The target was a predicted nucleic-acid-binding protein implicated in transcription termination, from Cryptobacterium curtum.

Target sequence: MMNAAATTRRSHEPPLRTRRCMTCSSKREKADLFRVVRHADGTVAFDPTGRAPGRGAYVCSPACLEEACRKGLMGRALKTRVDNRAAQQIVADMLREHERRAGID

Starting binder sequence: QHMIVVVVDGELTVYPEDKHGNRAFFFMKADGTYTLRFKLRRDRSGRRFRRRALRRIRRAVRRHLRRKRAAQ

In silico complex, binder last:
């Protein structure tokens, strides 16, 4: 009778618990990345817990986040406009969390 | 060298970082109270970075305060 069907994953699809930085494409565990989220109401904000509902995009570092802002990568990844005010707030919030995780307080 | 400067709702953040992993985090509220923290190598690069970062942060603060006063 019929053989078991083979399941093929695309070769560049990341594992379930890792994500790629939107800027440098570096693959990291989600816990080592910083998440920006688009909420259901369309607002875009930094997500310090990583658990906020909505579409997420990730960066690995402050430098990558700043470059993402310059190149419009957040808007591309989240499929929405990110105005300058929101981008500035996201950078400020991400820097705060970056320092908290490094034990600098 | 790399330095992020952001102002949101009258609050200033300054984040200098170099290629050696030395960095500083400066945050000043609208009322002028602030936090300043360093993560520095325990060598000459860390000492040089600290001096330069303090100079750059001081300059950013002066520029911010001048802009804030001009907006009143």
């Amino acid at each position: 009778m019929m053989n078991a069907a083979a399941t093929t994953r695309r070769s560049h699809e990341p594992p379930l618990r890792t994500r790629r930085c939107m800027t440098c494409s570096s693959k990291r565990e989600k816990a080592d990345l910083f998440r920006v989220v688009r909420h259901a109401d369309g607002t875009v904000a930094f997500d310090p817990t990583g658990r906020a509902p909505g579409r997420g995009a990730y960066v690995c570092s402050p430098a990558c986040l700043e470059e993402a802002c310059r190149k419009g990568l957040m808007g591309r990844a989240l499929k929405t406009r990110v105005d300058n005010r929101a981008a500035q707030q996201i950078v400020a919030d991400m820097l705060r969390e970056h320092e908290r995780r490094a034990g600098i307080d | 060298q790399h330095m992020i400067v952001v102002v949101v709702d009258g609050e200033l953040t300054v984040y200098p970082e170099d290629k050696h992993g030395n960095r500083a985090f400066f945050f000043m509220k609208a009322d002028g109270t602030y936090t300043l923290r360093f993560k520095l190598r325990r060598d000459r690069s860390g000492r040089r970075f600290r001096r330069r970062a303090l100079r750059r942060i001081r300059r950013a603060v002066r520029r911010h305060l001048r802009r804030k006063r001009a907006a009143q």

All structures and effects described here were computed, and none was measured by experiment.

## Mutant 1: Y15F

The binder's Tyr15, on its second strand, packed against the target's helical residues Pro62 and Leu95. Basically, Y15F pushed predicted binding sharply downward. The model could not place the mutant with confidence, and the contacts did not explain why losing just a hydroxyl cost so much in this sequence.

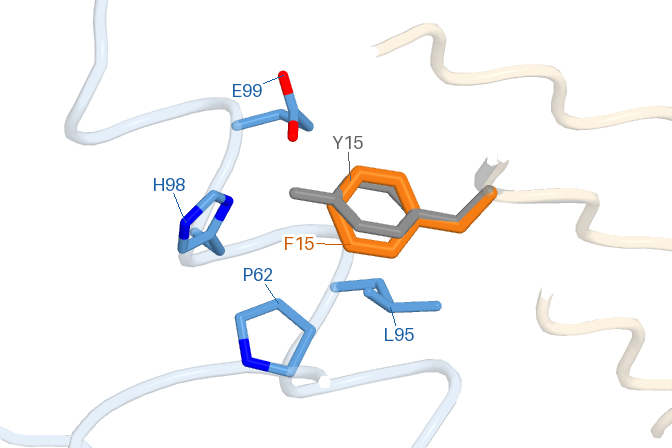
Y15F laid onto the earlier pose near the target's Pro62, Leu95, His98 and Glu99, with the old side chain gray, the new one orange and target residues blue. Here and below, any dashes link polar atoms that lie close in one sampled model; a bond that most other predictions lack is treated as absent in the text.

## Mutant 2: H2T

His2, on the binder's first strand, lay against the target's Ala63 and hydrogen-bonded to its Glu66. In summary, H2T was a large predicted setback. No reliable pose emerged, so the cause remained unclear, and the starting design was kept.

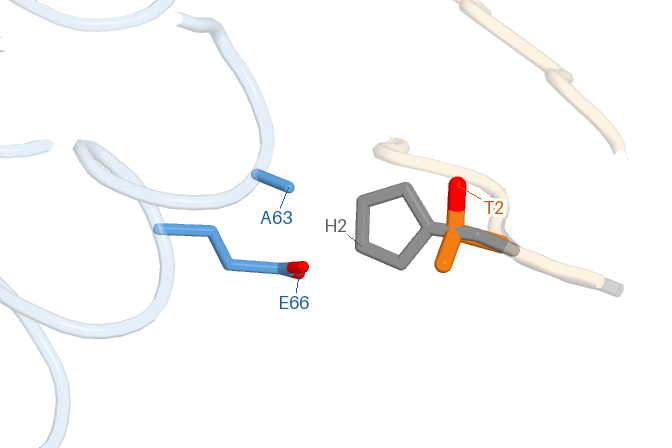
H2T laid onto the earlier pose beside the target's Ala63 and Glu66.

## Mutant 3: I4V and V8W

On the same binder strand, Ile4 touched the target's Pro62, Glu66 and Leu95, while Val8 touched its Gln88 and Gln89. After I4V and V8W, the modelled interface was plausibly far less stable, and the binder's placement was uncertain. Valine may have left a gap, or tryptophan may have been too bulky.

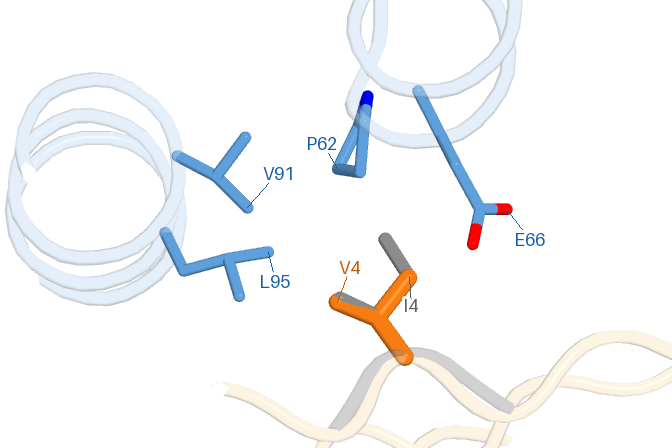
I4V laid onto the earlier pose among the target's Pro62, Glu66, Val91 and Leu95.

## Mutant 4: P16L and F38M

Neither Pro16, on the binder's second strand, nor Phe38, on its fourth, made steady contact with the target. The predicted verdict on P16L with F38M was beneficial, and this became the best design so far.

The new side chains also lacked steady contacts, but the binder's Thr13 now packed against the target's Leu95. The effect was probably indirect. Proline lacks the backbone NH that strands use for pairing, so replacing it may have settled the sheet, although F38M could equally have contributed.

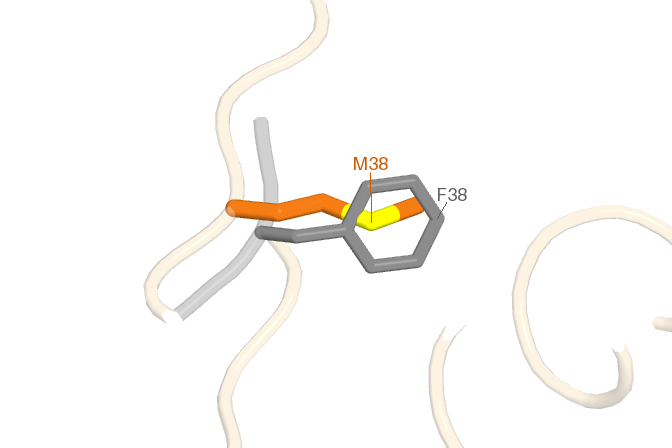
F38M, with no target residue close enough to be drawn.

## Mutant 5: R23Y and F25Y

On the binder's third strand, Arg23 formed a salt bridge with the target's Glu99, and Phe25 rested on its Leu95, Arg96 and Glu99. Basically, R23Y and F25Y left predicted binding about where it was, and they were not kept.

Tyr25 retained the same partners, while Tyr23 reached the target's Ala102 and Ile104. The binder's Arg37 took over the bridge to Glu99. Keeping both a ring at position 25 and a partner for that charge may explain the small difference.

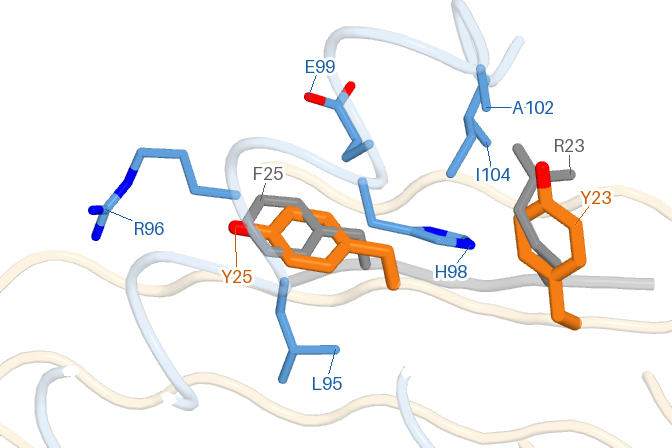
F25Y and R23Y beside the target's Leu95, Arg96, His98, Glu99, Ala102 and Ile104.

## Mutant 6: V8A and F25V

The binder's Val8 met the target's Gln88 and Gln89, and Phe25 covered its Leu95, Arg96 and Glu99. Taken together, V8A and F25V were a predicted setback.

Ala8 kept only Gln89, and Val25 only Glu99. The binder's Glu11 and Phe27 picked up the target's Arg96, and its Arg37 paired with Glu99, but these gains apparently could not make up for the smaller side chains.

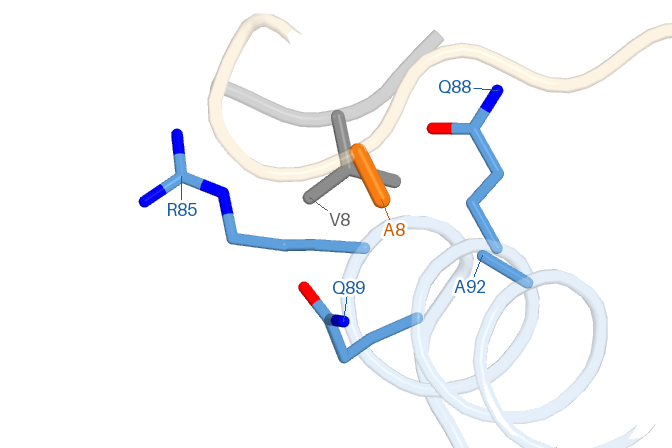
V8A near the target's Arg85, Gln88, Gln89 and Ala92.

## Mutant 7: F25L

This substitution changed only the binder's Phe25, the ring lying across the target's Leu95, Arg96 and Glu99. The modelled interface after F25L was plausibly less stable.

Leu25 missed Arg96, and the binder's Thr13 lost Leu95. Hydrophobicity alone therefore seemed insufficient: a broad, flat ring probably covered this helix face better than a branched chain.

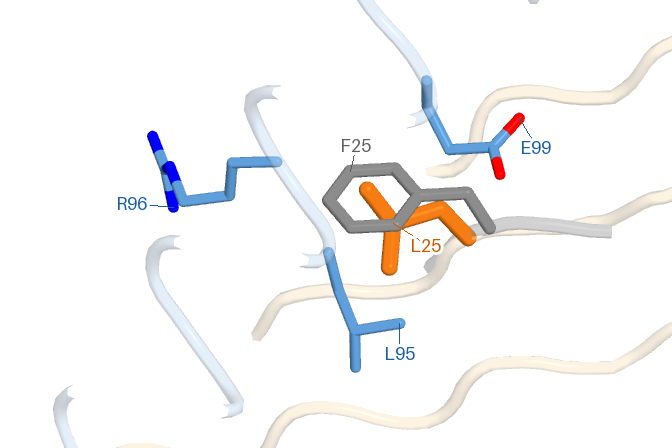
F25L beside the target's Leu95, Arg96 and Glu99.

## Mutant 8: I4N and K39H

The binder's Ile4 sat against the target's Pro62, Glu66 and Leu95, whereas Lys39, on the fourth strand, had no steady partner. I4N with K39H was predicted to be strongly detrimental, and gave no trustworthy pose. A polar amide would suit Pro62 and Leu95 poorly, making I4N the likelier cause, though it was not tested alone.

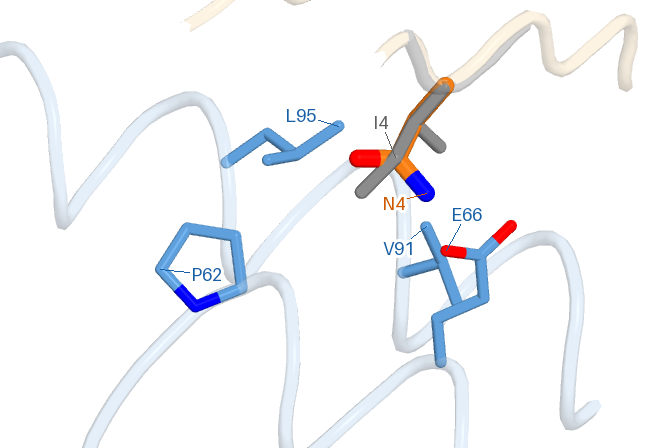
I4N laid onto the earlier pose among the target's Pro62, Glu66, Val91 and Leu95.

## Mutant 9: H2T

H2T was tried again, now alongside P16L and F38M, where the binder's His2 still hydrogen-bonded to the target's Glu66. Basically, H2T pushed predicted binding upward, giving a new best design so far.

Thr2 gave up that bond and only grazed the target's Ala63, so the contacts did not explain the gain. Threonine's preference for strands may have helped. The contrast with mutant 2 showed how much a prediction could depend on the surrounding sequence.

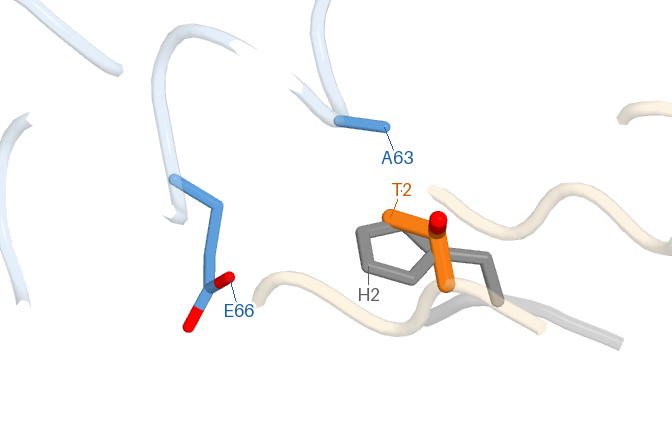
H2T beside the target's Ala63 and Glu66.

## Mutant 10: V8M and F25E

The binder's Val8 still touched the target's Gln88 and Gln89, and Phe25 its Leu95, Arg96 and Glu99. Overall, V8M with F25E was a major predicted setback, with no dependable pose. Glutamate would replace the ring with a negative charge near the target's Glu99, a plausible problem, though methionine may have shared the blame.

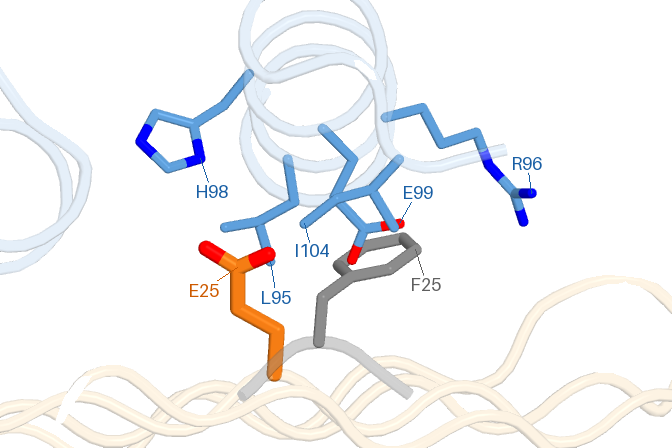
F25E near the target's Leu95, Arg96, His98, Glu99 and Ile104.

## Mutant 11: D9N and F25Q

Asp9, in a binder loop, formed a salt bridge with the target's Arg85, while Phe25 lay on its Leu95, Arg96 and Glu99. After D9N and F25Q, the modelled interface was plausibly much less stable.

Uncharged Asn9 had no steady partner. Gln25 touched Leu95 and Glu99, hydrogen-bonding to the former's backbone and to the latter. Elsewhere, the binder's Ile4 lost Leu95 and its Arg23 lost Glu99. The new hydrogen bonds apparently could not replace the lost packing and charge pairs.

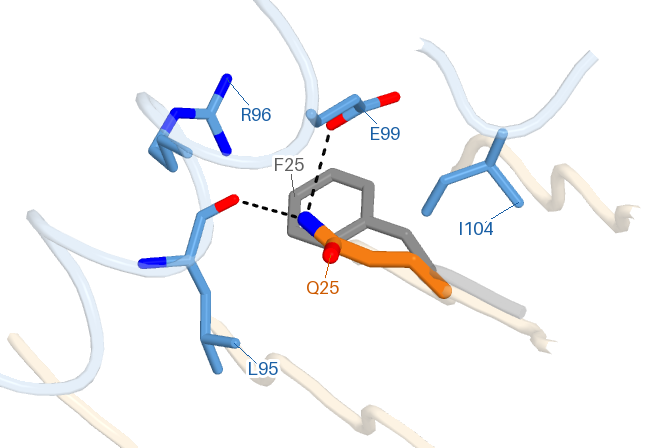
F25Q beside the target's Leu95, Arg96, Glu99 and Ile104.

## Mutant 12: V7N and F25M

The binder's Val7, on the first strand, only brushed the target's Gln88, while Phe25 spanned its Leu95, Arg96 and Glu99. The computed verdict on V7N with F25M was strongly detrimental.

Asn7 stayed peripheral, and Met25 missed Arg96. The binder's Thr13 lost Leu95, and its Val6 traded the target's Ala92 for Gln88. The resemblance to F25L suggested that losing the ring mattered.

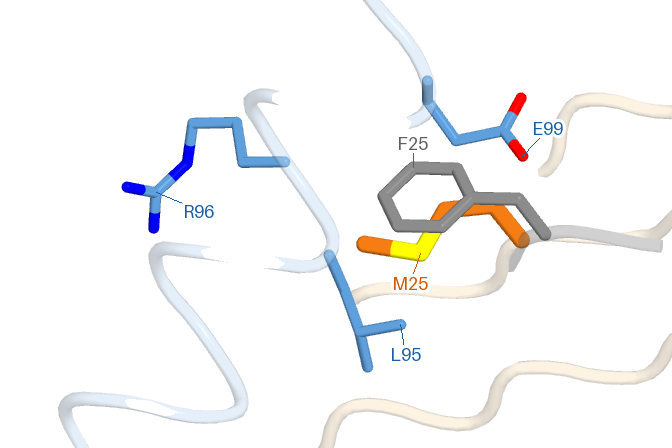
F25M beside the target's Leu95, Arg96 and Glu99.

## Mutant 13: V6L and T13A

Val6, on the binder's first strand, packed against the target's Val91 and Ala92, and Thr13, on the second, against its Leu95. Basically, V6L and T13A moved predicted binding nowhere, and neither was retained.

Leu6 kept both partners, while Ala13 had no steady one. The binder's Phe25 shifted from Leu95 and Arg96 to the target's His98 and Ala102, Tyr15 hydrogen-bonded to His98, and Arg23 lost its salt bridge. Gains and losses seemed to cancel.

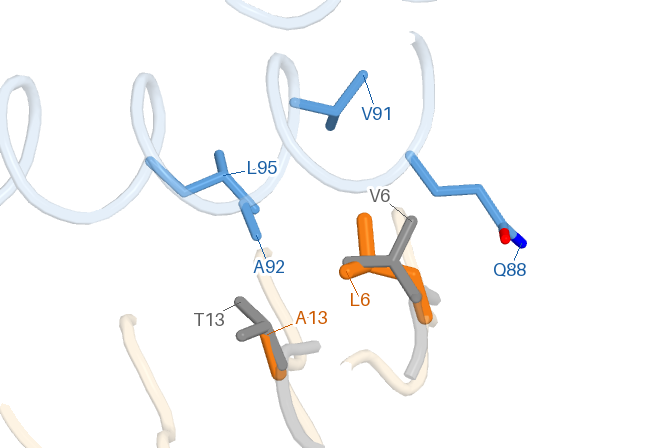
V6L and T13A near the target's Gln88, Val91, Ala92 and Leu95.

## Mutant 14: Y15F and R23M

The binder's Tyr15 now contacted the target's Pro62, Leu95 and His98, and Arg23 paired with its Glu99. In summary, Y15F with R23M was a predicted improvement and became the best design so far.

Phe15 kept all its partners, and Met23 packed against His98. The binder's Phe25 moved from Leu95 and Arg96 toward the target's His98 and Ile104, while Phe27 took up Leu95 and Ile4 lost it. This rearranged nonpolar packing may have outweighed the lost salt bridge. Since Y15F alone had fared badly in the starting design, its effect probably depended on R23M or the earlier substitutions.

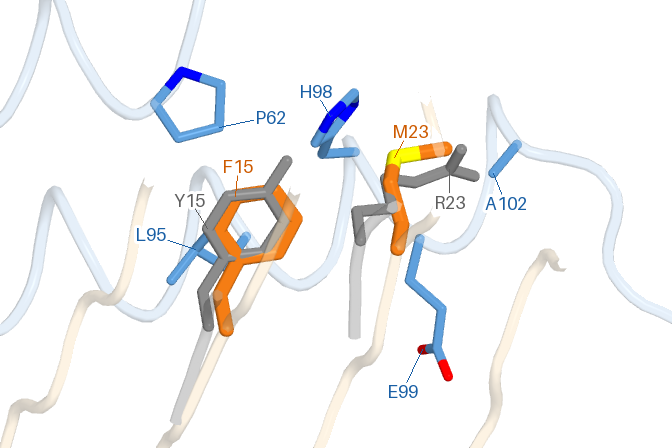
Y15F and R23M near the target's Pro62, Leu95, His98, Glu99 and Ala102.

## Mutant 15: V7N and V8T

The binder's Val7 skimmed the target's Gln88, and Val8 lay against its Gln88 and Gln89. After V7N and V8T, the modelled interface was plausibly as stable as before, so the pair was set aside.

Both positions kept their contacts, and the binder's Arg37 gained a hydrogen bond to the backbone of the target's Ile104. Threonine shares valine's branched shape, which probably preserved the fit. The tolerance of V7N here also pointed toward F25M as the trouble in mutant 12.

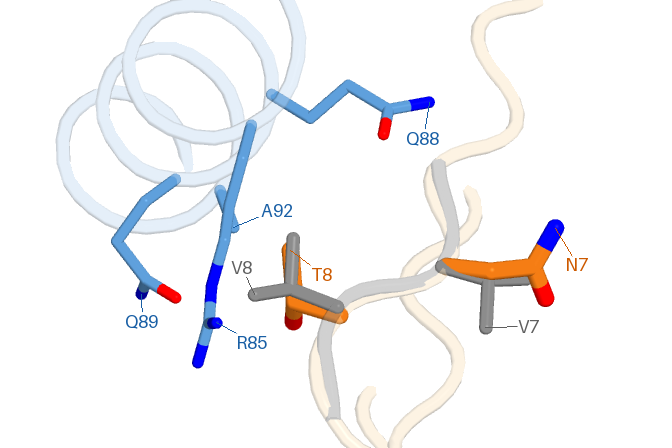
V8T and V7N near the target's Arg85, Gln88, Gln89 and Ala92.

## Mutant 16: V8L and F25N

The binder's Val8 contacted the target's Gln88 and Gln89, and Phe25 its His98, Glu99 and loop residue Ile104. V8L with F25N was predicted to be strongly detrimental.

Leu8 added the target's Arg85, but Asn25 kept only Glu99. The binder's Thr13 and Phe27 both lost Leu95, Val6 swapped Ala92 for Gln88, and Arg37 reached the target's Asp105. Removing the ring probably loosened the neighbouring packing, although V8L was not tested separately.

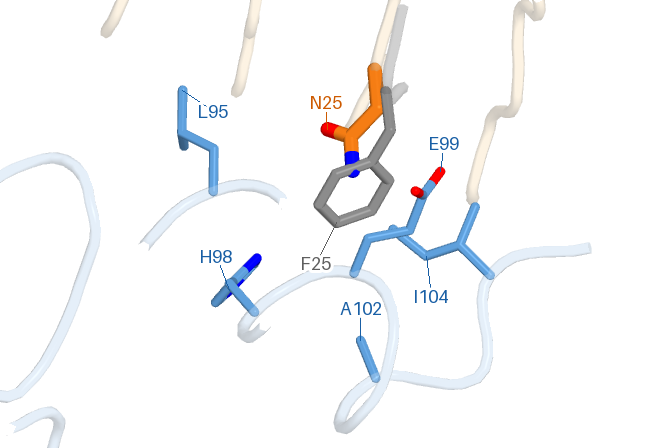
F25N near the target's Leu95, His98, Glu99, Ala102 and Ile104.

## What the predictions favored

The best design overall was mutant 14, carrying H2T, Y15F, P16L, R23M and F38M. It was predicted to bind far better than the start, with a confidently modelled interface.

Final binder sequence: QTMIVVVVDGELTVFLEDKHGNMAFFFMKADGTYTLRMKLRRDRSGRRFRRRALRRIRRAVRRHLRRKRAAQ

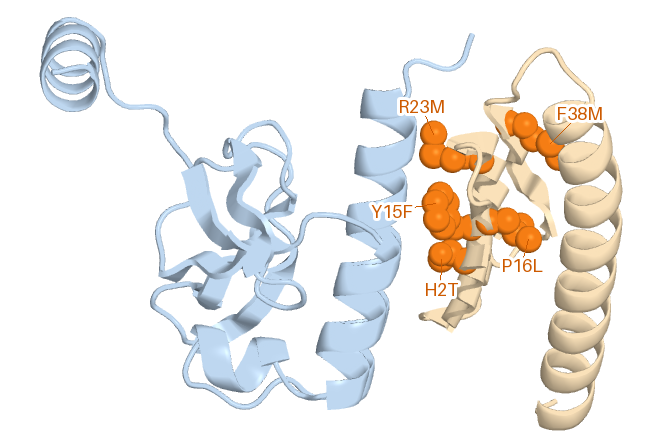
The final complex, with the target pale blue, the binder pale orange and side chains that differ from the start as orange spheres.

The predictions favored a largely nonpolar sheet laid against the target's helices. Binder position 25 needed an aromatic ring: tyrosine was tolerated, but every mutant with a nonaromatic residue there lost ground. Phe15, Phe27 and Thr13 surrounded the target's Leu95, Met23 lay against its His98, and Arg37 and Lys39 met its Ile104.

On the binder's first strand, the models favored isoleucine at 4, valine or leucine at 6, and a compact, branched valine or threonine at 8, with the adjacent Asp9 paired to the target's Arg85. These preferences came from paired substitutions and were less certain.

The changes to avoid were removing the ring at 25 and, more tentatively, making position 4 smaller or polar or neutralizing Asp9. Polar contacts from positions 2 and 23 could be spared in a suitable background, and residues without steady target contacts could still alter predicted binding.